Biochemist: The antibody Fv covers a long loop and neighbouring strands of our target, a Bacteroidota PemK/MazF family toxin from a type II toxin-antitoxin system.

Target: MKHNIILVPFPFDDLSGTKVRPAVCLTNEISGYKQAIIAFITSNIIKANEKSDLILDSKDADFHKTGLKISSAIRLHRLVTLPSSIFLRRLGVLPPSCRAKLDKKLKELLEL

Starting design: VH: QVQLQQSGPDVVRPGVSVKISCKGSGYTFTSRYMHWVKQSHAKSLEWIGVIRPSKGETKYNQKFKGKAAITVDKSSSTAYLELARLTSEDSAIYYCASHDGFKVLDYWGQGTSVTVSS VL: DIVLTQSPATLSVTPGDSVSLSCRASQTIEYLLHWYQQKSHESPRLLIKYAKALQSGIPSRFSGSGSGTDFTLSINSVETEDFGMYFCQQSYTGHPTFGAGTKLELK

Folding the sequences together gives this model.
Amino acid sequence: MKHNIILVPFPFDDLSGTKVRPAVCLTNEISGYKQAIIAFITSNIIKANEKSDLILDSKDADFHKTGLKISSAIRLHRLVTLPSSIFLRRLGVLPPSCRAKLDKKLKELLEL
Amino acid sequence: QVQLQQSGPDVVRPGVSVKISCKGSGYTFTSRYMHWVKQSHAKSLEWIGVIRPSKGETKYNQKFKGKAAITVDKSSSTAYLELARLTSEDSAIYYCASHDGFKVLDYWGQGTSVTVSS
Amino acid sequence: DIVLTQSPATLSVTPGDSVSLSCRASQTIEYLLHWYQQKSHESPRLLIKYAKALQSGIPSRFSGSGSGTDFTLSINSVETEDFGMYFCQQSYTGHPTFGAGTKLELK
């Protein structure tokens, strides 16, 4: 589960509709709770200019492993714990080339 | 546990209005959205609209614009559906139903029967 | 509006039978399809959300599958308390819409 890229329902202020958003699992299932911590992914990379945004560049050799269609950003400041029962499908995995950088950005964000 | 308690059945004459209540309990009233759904005699379900109680913001099915008005009273944790200028087409069971932001109607009221009789 | 077409209109079964109920959408709604049960003289009850996620408190004999336009509710070994109406509902875009329902009844 950790490093899977998944589709999840995204709660927002639309009074009647739902959006589905990609996210990356930052943890495996938390024992006994069937939940995981995820970070949302946006295709709007122009607005993803924070230090805690990690760019997934479609030009990287292993980008195809994500299952994403275009360059995107992982928003590490947009964490949420969700039940795994609502993970709608798996798109792919976080590229190995991005994992060390993701870890570094999380450590900096959490001041570890 | 979320509970939605609706007002009792109404029998009314054509041309008047009716106001149905839906009292929420067992949760923070402003933490959930409230929807109204019509179930006609043929058992079909039609969405009427939704209100966000914290802000009073509403959205309606275009079919029910001018027919239905959805309001809340936060102090009594109650949502209302008002139906105007009733005709026999408005005879149905009306349900309130709620969700917590994942936009799935997980709790429903018991329904309120409205009968428009000449 | 997104039209949901449920089939069959009526299923007549004996307790212990396994059944499948169909819901077809007029356009893709991804996974944003939900299933409700309505027993006689009761309000609808949520069974399945997002095509396949079982609602808390719903027996595991109920399951959901599908995505895009074709969705199935399955009941493995029907029990007598399962008789009633079953509706699908979409929450993809616009206002929510419901199917016309499938009646599950004793043979």

Structural biologist: The structures and outcomes here are all computed, not measured. Numbering runs sequentially along each chain; H: and L: mark the heavy and light chains, and unprefixed residues are the target's.

Biochemist: How does affinity change with H:V50Y and L:Y31F?

Structural biologist: Predicted affinity falls sharply. Originally, H:Val50 in CDR-H2 rests on Leu15, and L:Tyr31 in CDR-L1 on Leu88 and Arg89. The mutant cannot be placed reliably, so its contacts are unknown. Tyrosine might crowd Leu15, but neither mutation can be singled out.

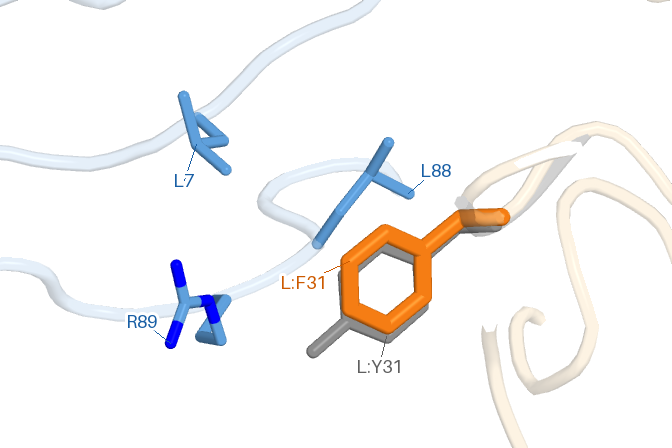
L:Y31F near Leu88 and Arg89, with the old side chain gray, the new one orange and target residues blue. Dashes in these pictures mark polar contacts in a single prediction; the text counts only contacts that most of the models share.

Biochemist: Could H:K103R weaken the interaction?

Structural biologist: Unlikely; it is predicted to strengthen it. This CDR-H3 lysine hydrogen-bonds to the Asp14 backbone and touches Gly17. Arginine keeps that bond, adds another to the Ser16 backbone, forms a salt bridge with Asp14 and contacts Phe12 and Leu15. Its broad guanidinium group probably engages more of this acidic loop. The mutant becomes the working design.

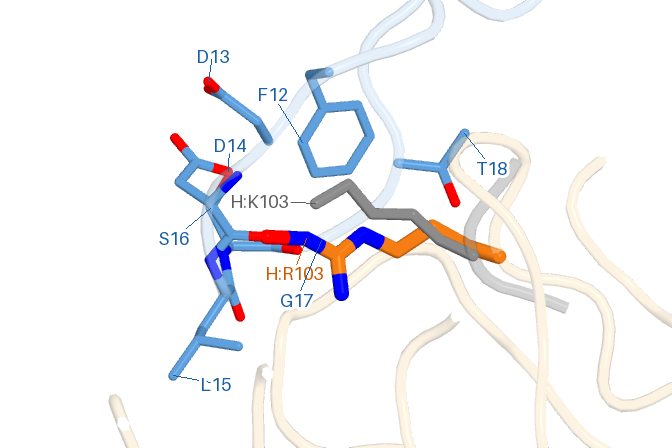
H:K103R beside the loop from Phe12 to Thr18.

Biochemist: Does binding rise after L:G94F?

Structural biologist: No, predicted binding falls. This CDR-L3 glycine only grazes Leu15, Ser16 and Gly17. Phenylalanine leans on Ser16, but H:Arg103 loses Leu15. The ring may be too bulky here, so glycine stays.

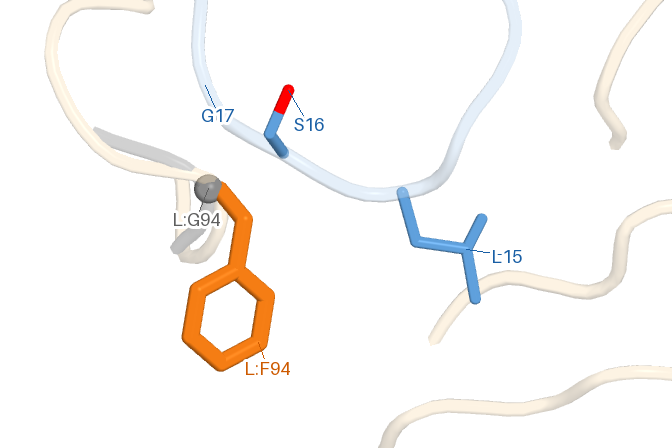
L:G94F beside Leu15, Ser16 and Gly17.

Biochemist: Would you expect L:E30D with L:H95N to destabilise the complex?

Structural biologist: Yes, the model suggests so. Either acid at CDR-L1 position 30 just brushes Val20, and neither residue at CDR-L3 position 95 makes lasting contact. H:Arg103 even gains Gly17, so the contacts don't explain the drop. Neither mutation is kept.

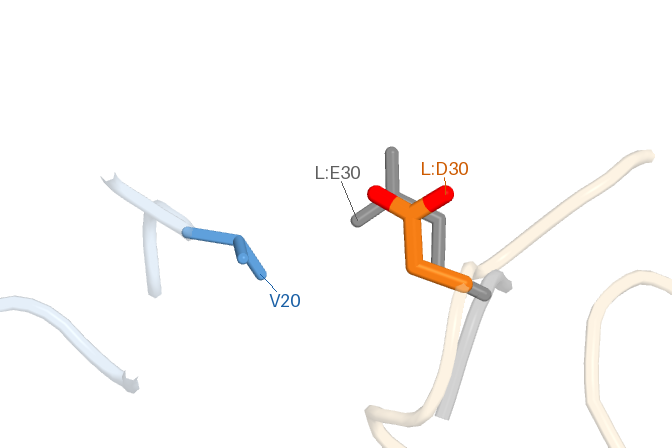
L:E30D near Val20.

Biochemist: Is H:Y33F an upgrade or a downgrade?

Structural biologist: A predicted upgrade, and it is carried forward. The CDR-H1 tyrosine touches Leu15 and hydrogen-bonds to the Asp14 backbone. Phenylalanine gives up that bond but lies against Asp13, Asp14 and Leu15. H:Arg103 trades Leu15 for Thr18, and H:Phe102 loses Ile86. Close packing of the ring may matter more than the hydroxyl.

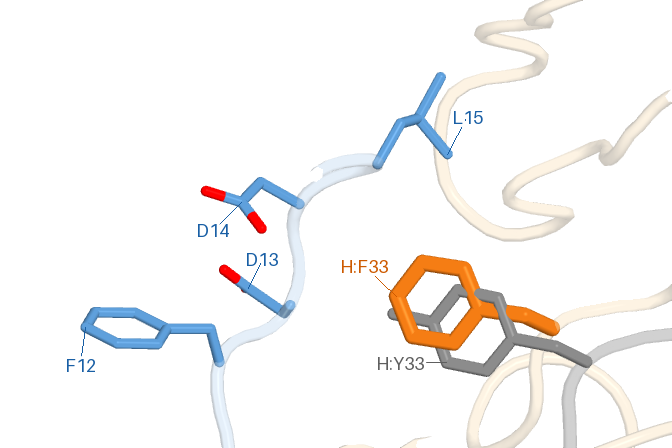
H:Y33F beside Phe12, Asp13, Asp14 and Leu15.

Biochemist: Suppose we introduce L:L32A and L:Y50F. What happens to binding?

Structural biologist: Predicted binding increases, and both are kept. In CDR-L1, alanine retains leucine's contact with Thr18 but gives up Val20. In CDR-L2, phenylalanine retains tyrosine's contacts with Pro9, Ile86 and Leu88 and adds Thr18. The smaller neighbour may let the ring settle onto this largely nonpolar patch, though this mutant cannot separate their effects.

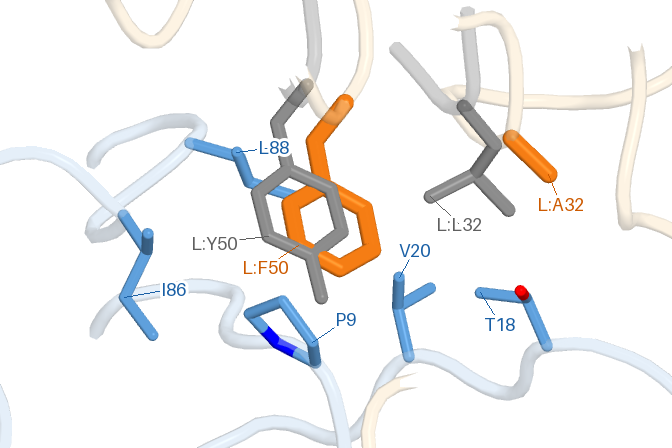
L:L32A and L:Y50F near Pro9, Thr18, Val20, Ile86 and Leu88.

Biochemist: Describe the change in affinity from L:Y92A with L:P96D.

Structural biologist: Predicted affinity rises, and both join the working design. In CDR-L3, position 92 only skims the target around Thr18 and position 96 has no persistent contact, before or after. Elsewhere, H:Lys59 gains packing and a backbone hydrogen bond with Leu15, and H:His99 reaches Asp13. H:Arg52 loses its Asp13 salt bridge, and H:Phe33 loses Asp14. The benefit seems indirect, perhaps a reseating of the loops.

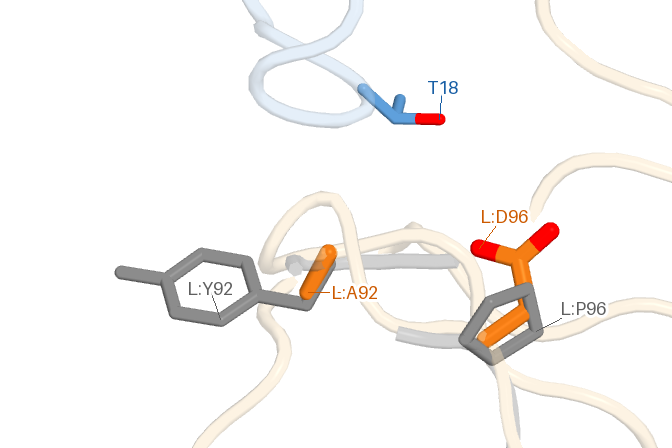
L:Y92A and L:P96D, shown with Thr18.

Biochemist: Could the reversal L:A32L weaken the interaction?

Structural biologist: Yes, it is expected to. Leucine keeps Thr18 and regains Val20, but H:His99, H:Gly101 and H:Arg103 lose contacts with Asp13, while others form elsewhere. Extra bulk may shift the target's loop. This isolates alanine as the better choice in the working design, so it stays.

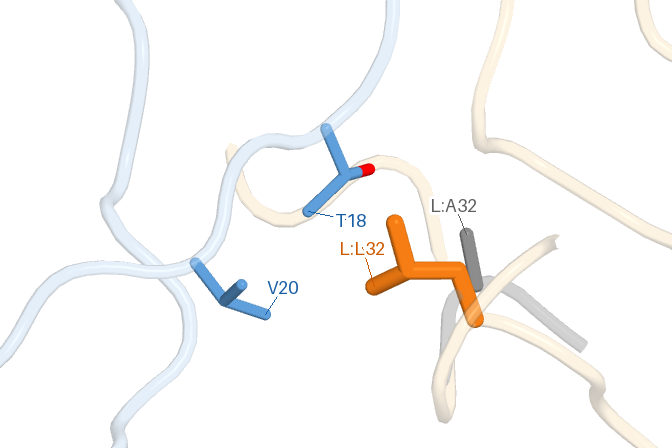
L:A32L beside Thr18 and Val20.

Biochemist: Does binding rise with H:R103W and L:A53P?

Structural biologist: No, it is predicted to fall, and both are dropped. By now H:Arg103 touches Gly17 and forms its salt bridge with Asp13. Tryptophan contacts Leu15, Gly17 and Thr18 but cannot pair with an acid. In CDR-L2, proline meets Ser85 and Leu88 where alanine made only glancing contact, yet L:Lys52 loses its hydrogen bond to the Leu88 backbone. Either mutation could be responsible.

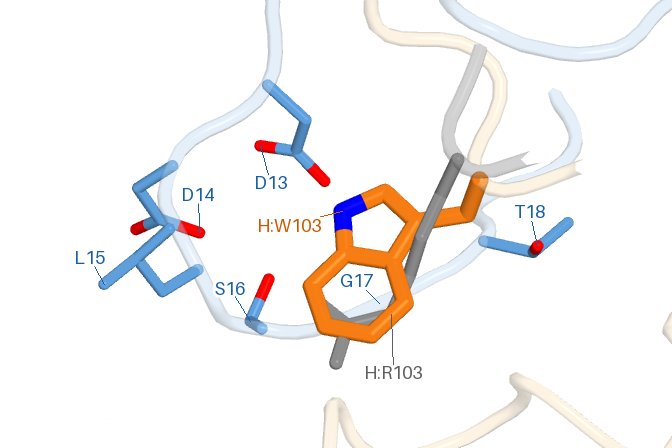
H:R103W beside the loop from Asp13 to Thr18.

Biochemist: Would L:A32M with L:A92G destabilise the complex?

Structural biologist: Yes, it is likely destabilised in the model, so both alanines remain. Methionine extends beyond Thr18 to Lys19 and Val20. Glycine's backbone gains a hydrogen bond to Lys19, while H:Lys59 loses its bond to Leu15. Bulk at position 32 may again be costly, but glycine's flexibility could also contribute.

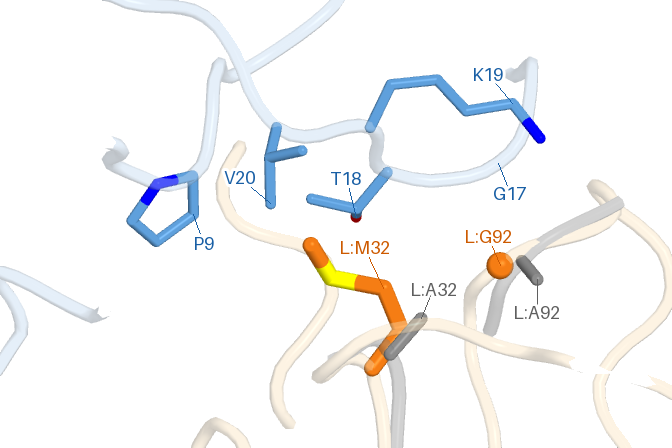
L:A32M and L:A92G near Thr18, Lys19 and Val20.

Biochemist: Is L:F50V an upgrade or a downgrade?

Structural biologist: A predicted downgrade, so phenylalanine stays. Valine still touches Pro9 and Leu88 but not Thr18, and heavy-chain contacts rearrange around Asp13 and Leu15. It is hydrophobic, but probably too short to span this patch.

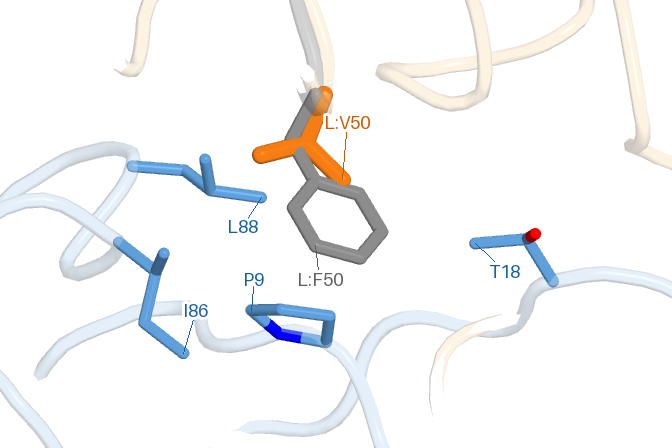
L:F50V near Pro9, Thr18, Ile86 and Leu88.

Biochemist: What happens to binding with L:Y31R?

Structural biologist: Predicted binding decreases steeply, and tyrosine is retained. Both residues contact Leu88, and arginine adds hydrogen bonds to the Ser85 and Phe87 backbones. However, H:Phe102 loses Phe10, and H:His99 and H:Gly101 lose Asp13. A flat ring may cover Leu88 better, and nearby Arg89 could repel a positive charge.

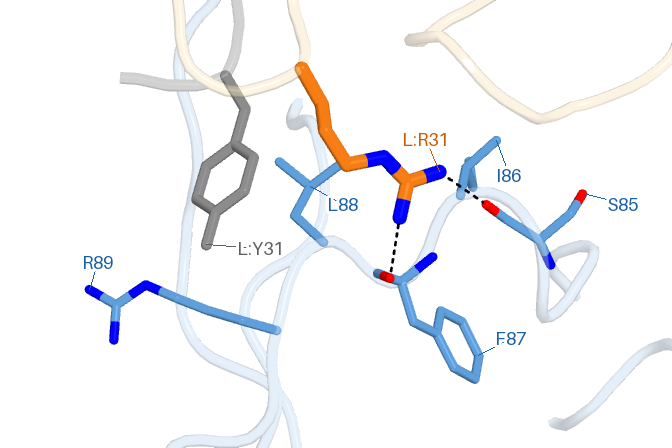
L:Y31R beside the stretch from Ser85 to Arg89.

Biochemist: How does affinity respond to L:A92R?

Structural biologist: Predicted affinity holds steady, and alanine stays. Both residues merely brush Ser16, Gly17 and Thr18, so the long side chain probably points toward solvent.

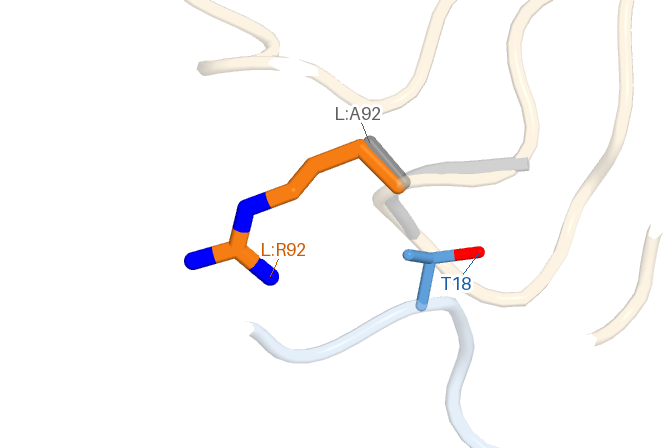
L:A92R near Thr18.

Biochemist: Could L:F50R weaken the interaction?

Structural biologist: Yes, the predicted weakening is large, and the mutation is discarded. Arginine keeps Pro9 and reaches Ile86, but gives up Thr18 and Leu88. Several heavy-chain contacts with Asp13 and Leu15 also go. Placing a charge on this nonpolar patch is probably expensive.

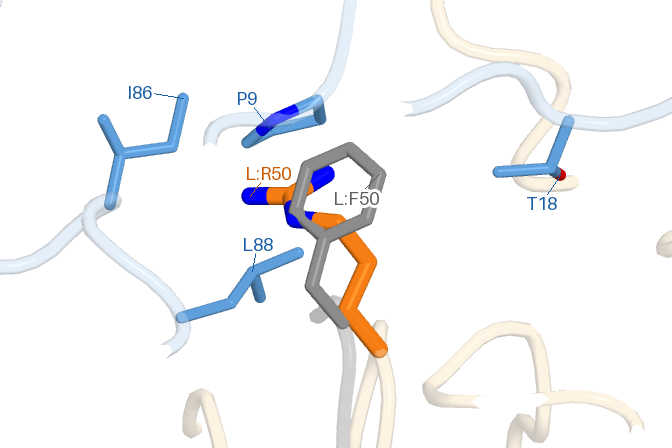
L:F50R near Pro9, Thr18, Ile86 and Leu88.

Biochemist: Does binding rise after L:S91D?

Structural biologist: No, it stays flat in the prediction, so serine remains. At this CDR-L3 position, both residues hydrogen-bond to Thr18 through backbone and side chain, though aspartate loses one backbone bond. H:His99 and H:Gly101 release Asp13 while H:Gly101 and H:Arg103 gain other bonds, apparently an even trade. Losing those Asp13 contacts therefore need not be harmful by itself.

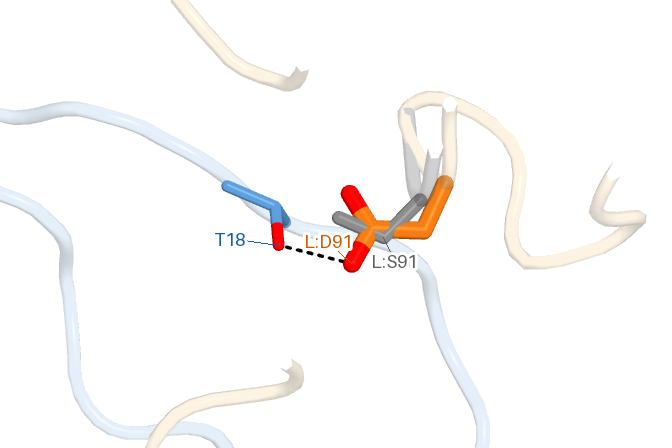
L:S91D beside Thr18.

Biochemist: Which design is best overall?

Structural biologist: The one carrying H:Y33F, H:K103R, L:L32A, L:Y50F, L:Y92A and L:P96D. It is predicted to bind far better than the start, with a confidently modelled interface.

Final design: VH: QVQLQQSGPDVVRPGVSVKISCKGSGYTFTSRFMHWVKQSHAKSLEWIGVIRPSKGETKYNQKFKGKAAITVDKSSSTAYLELARLTSEDSAIYYCASHDGFRVLDYWGQGTSVTVSS VL: DIVLTQSPATLSVTPGDSVSLSCRASQTIEYALHWYQQKSHESPRLLIKFAKALQSGIPSRFSGSGSGTDFTLSINSVETEDFGMYFCQQSATGHDTFGAGTKLELK

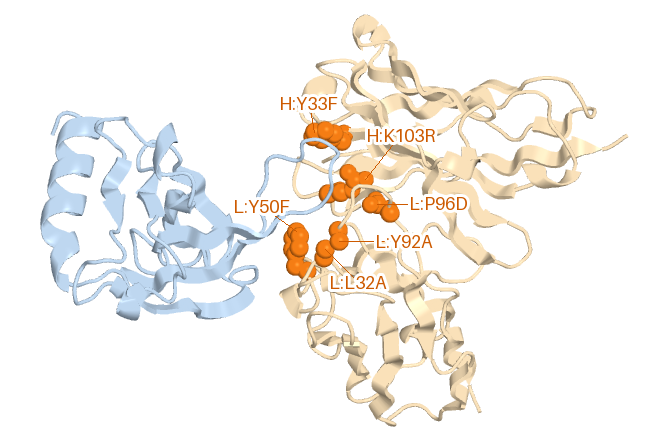
The final complex, with the target pale blue, the binder pale orange and side chains that differ from the start as orange spheres.

Biochemist: So what does this target want from a binder?

Structural biologist: The predictions favor aromatic rings on its nonpolar surface: L:Phe50 across Pro9, Thr18 and Leu88, L:Tyr31 on Leu88, and H:Phe102 against Pro9, Phe10, Pro11 and Ile86. Along the acidic loop, they favor H:Arg103 pairing with an aspartate and H:Phe33 against Leu15, which H:Val50, H:Glu57 and H:Lys59 also surround. Hydrogen bonds from L:Ser91 to Thr18, L:Gly94 to Ser16 and L:Lys52 to Leu88 complete the modelled grip.

They favor small residues at L:32 and L:94, while L:91 tolerates aspartate and L:92 arginine. Avoid arginine at L:31 or L:50, shrinking L:50 to valine, and adding bulk merely to reach Val20.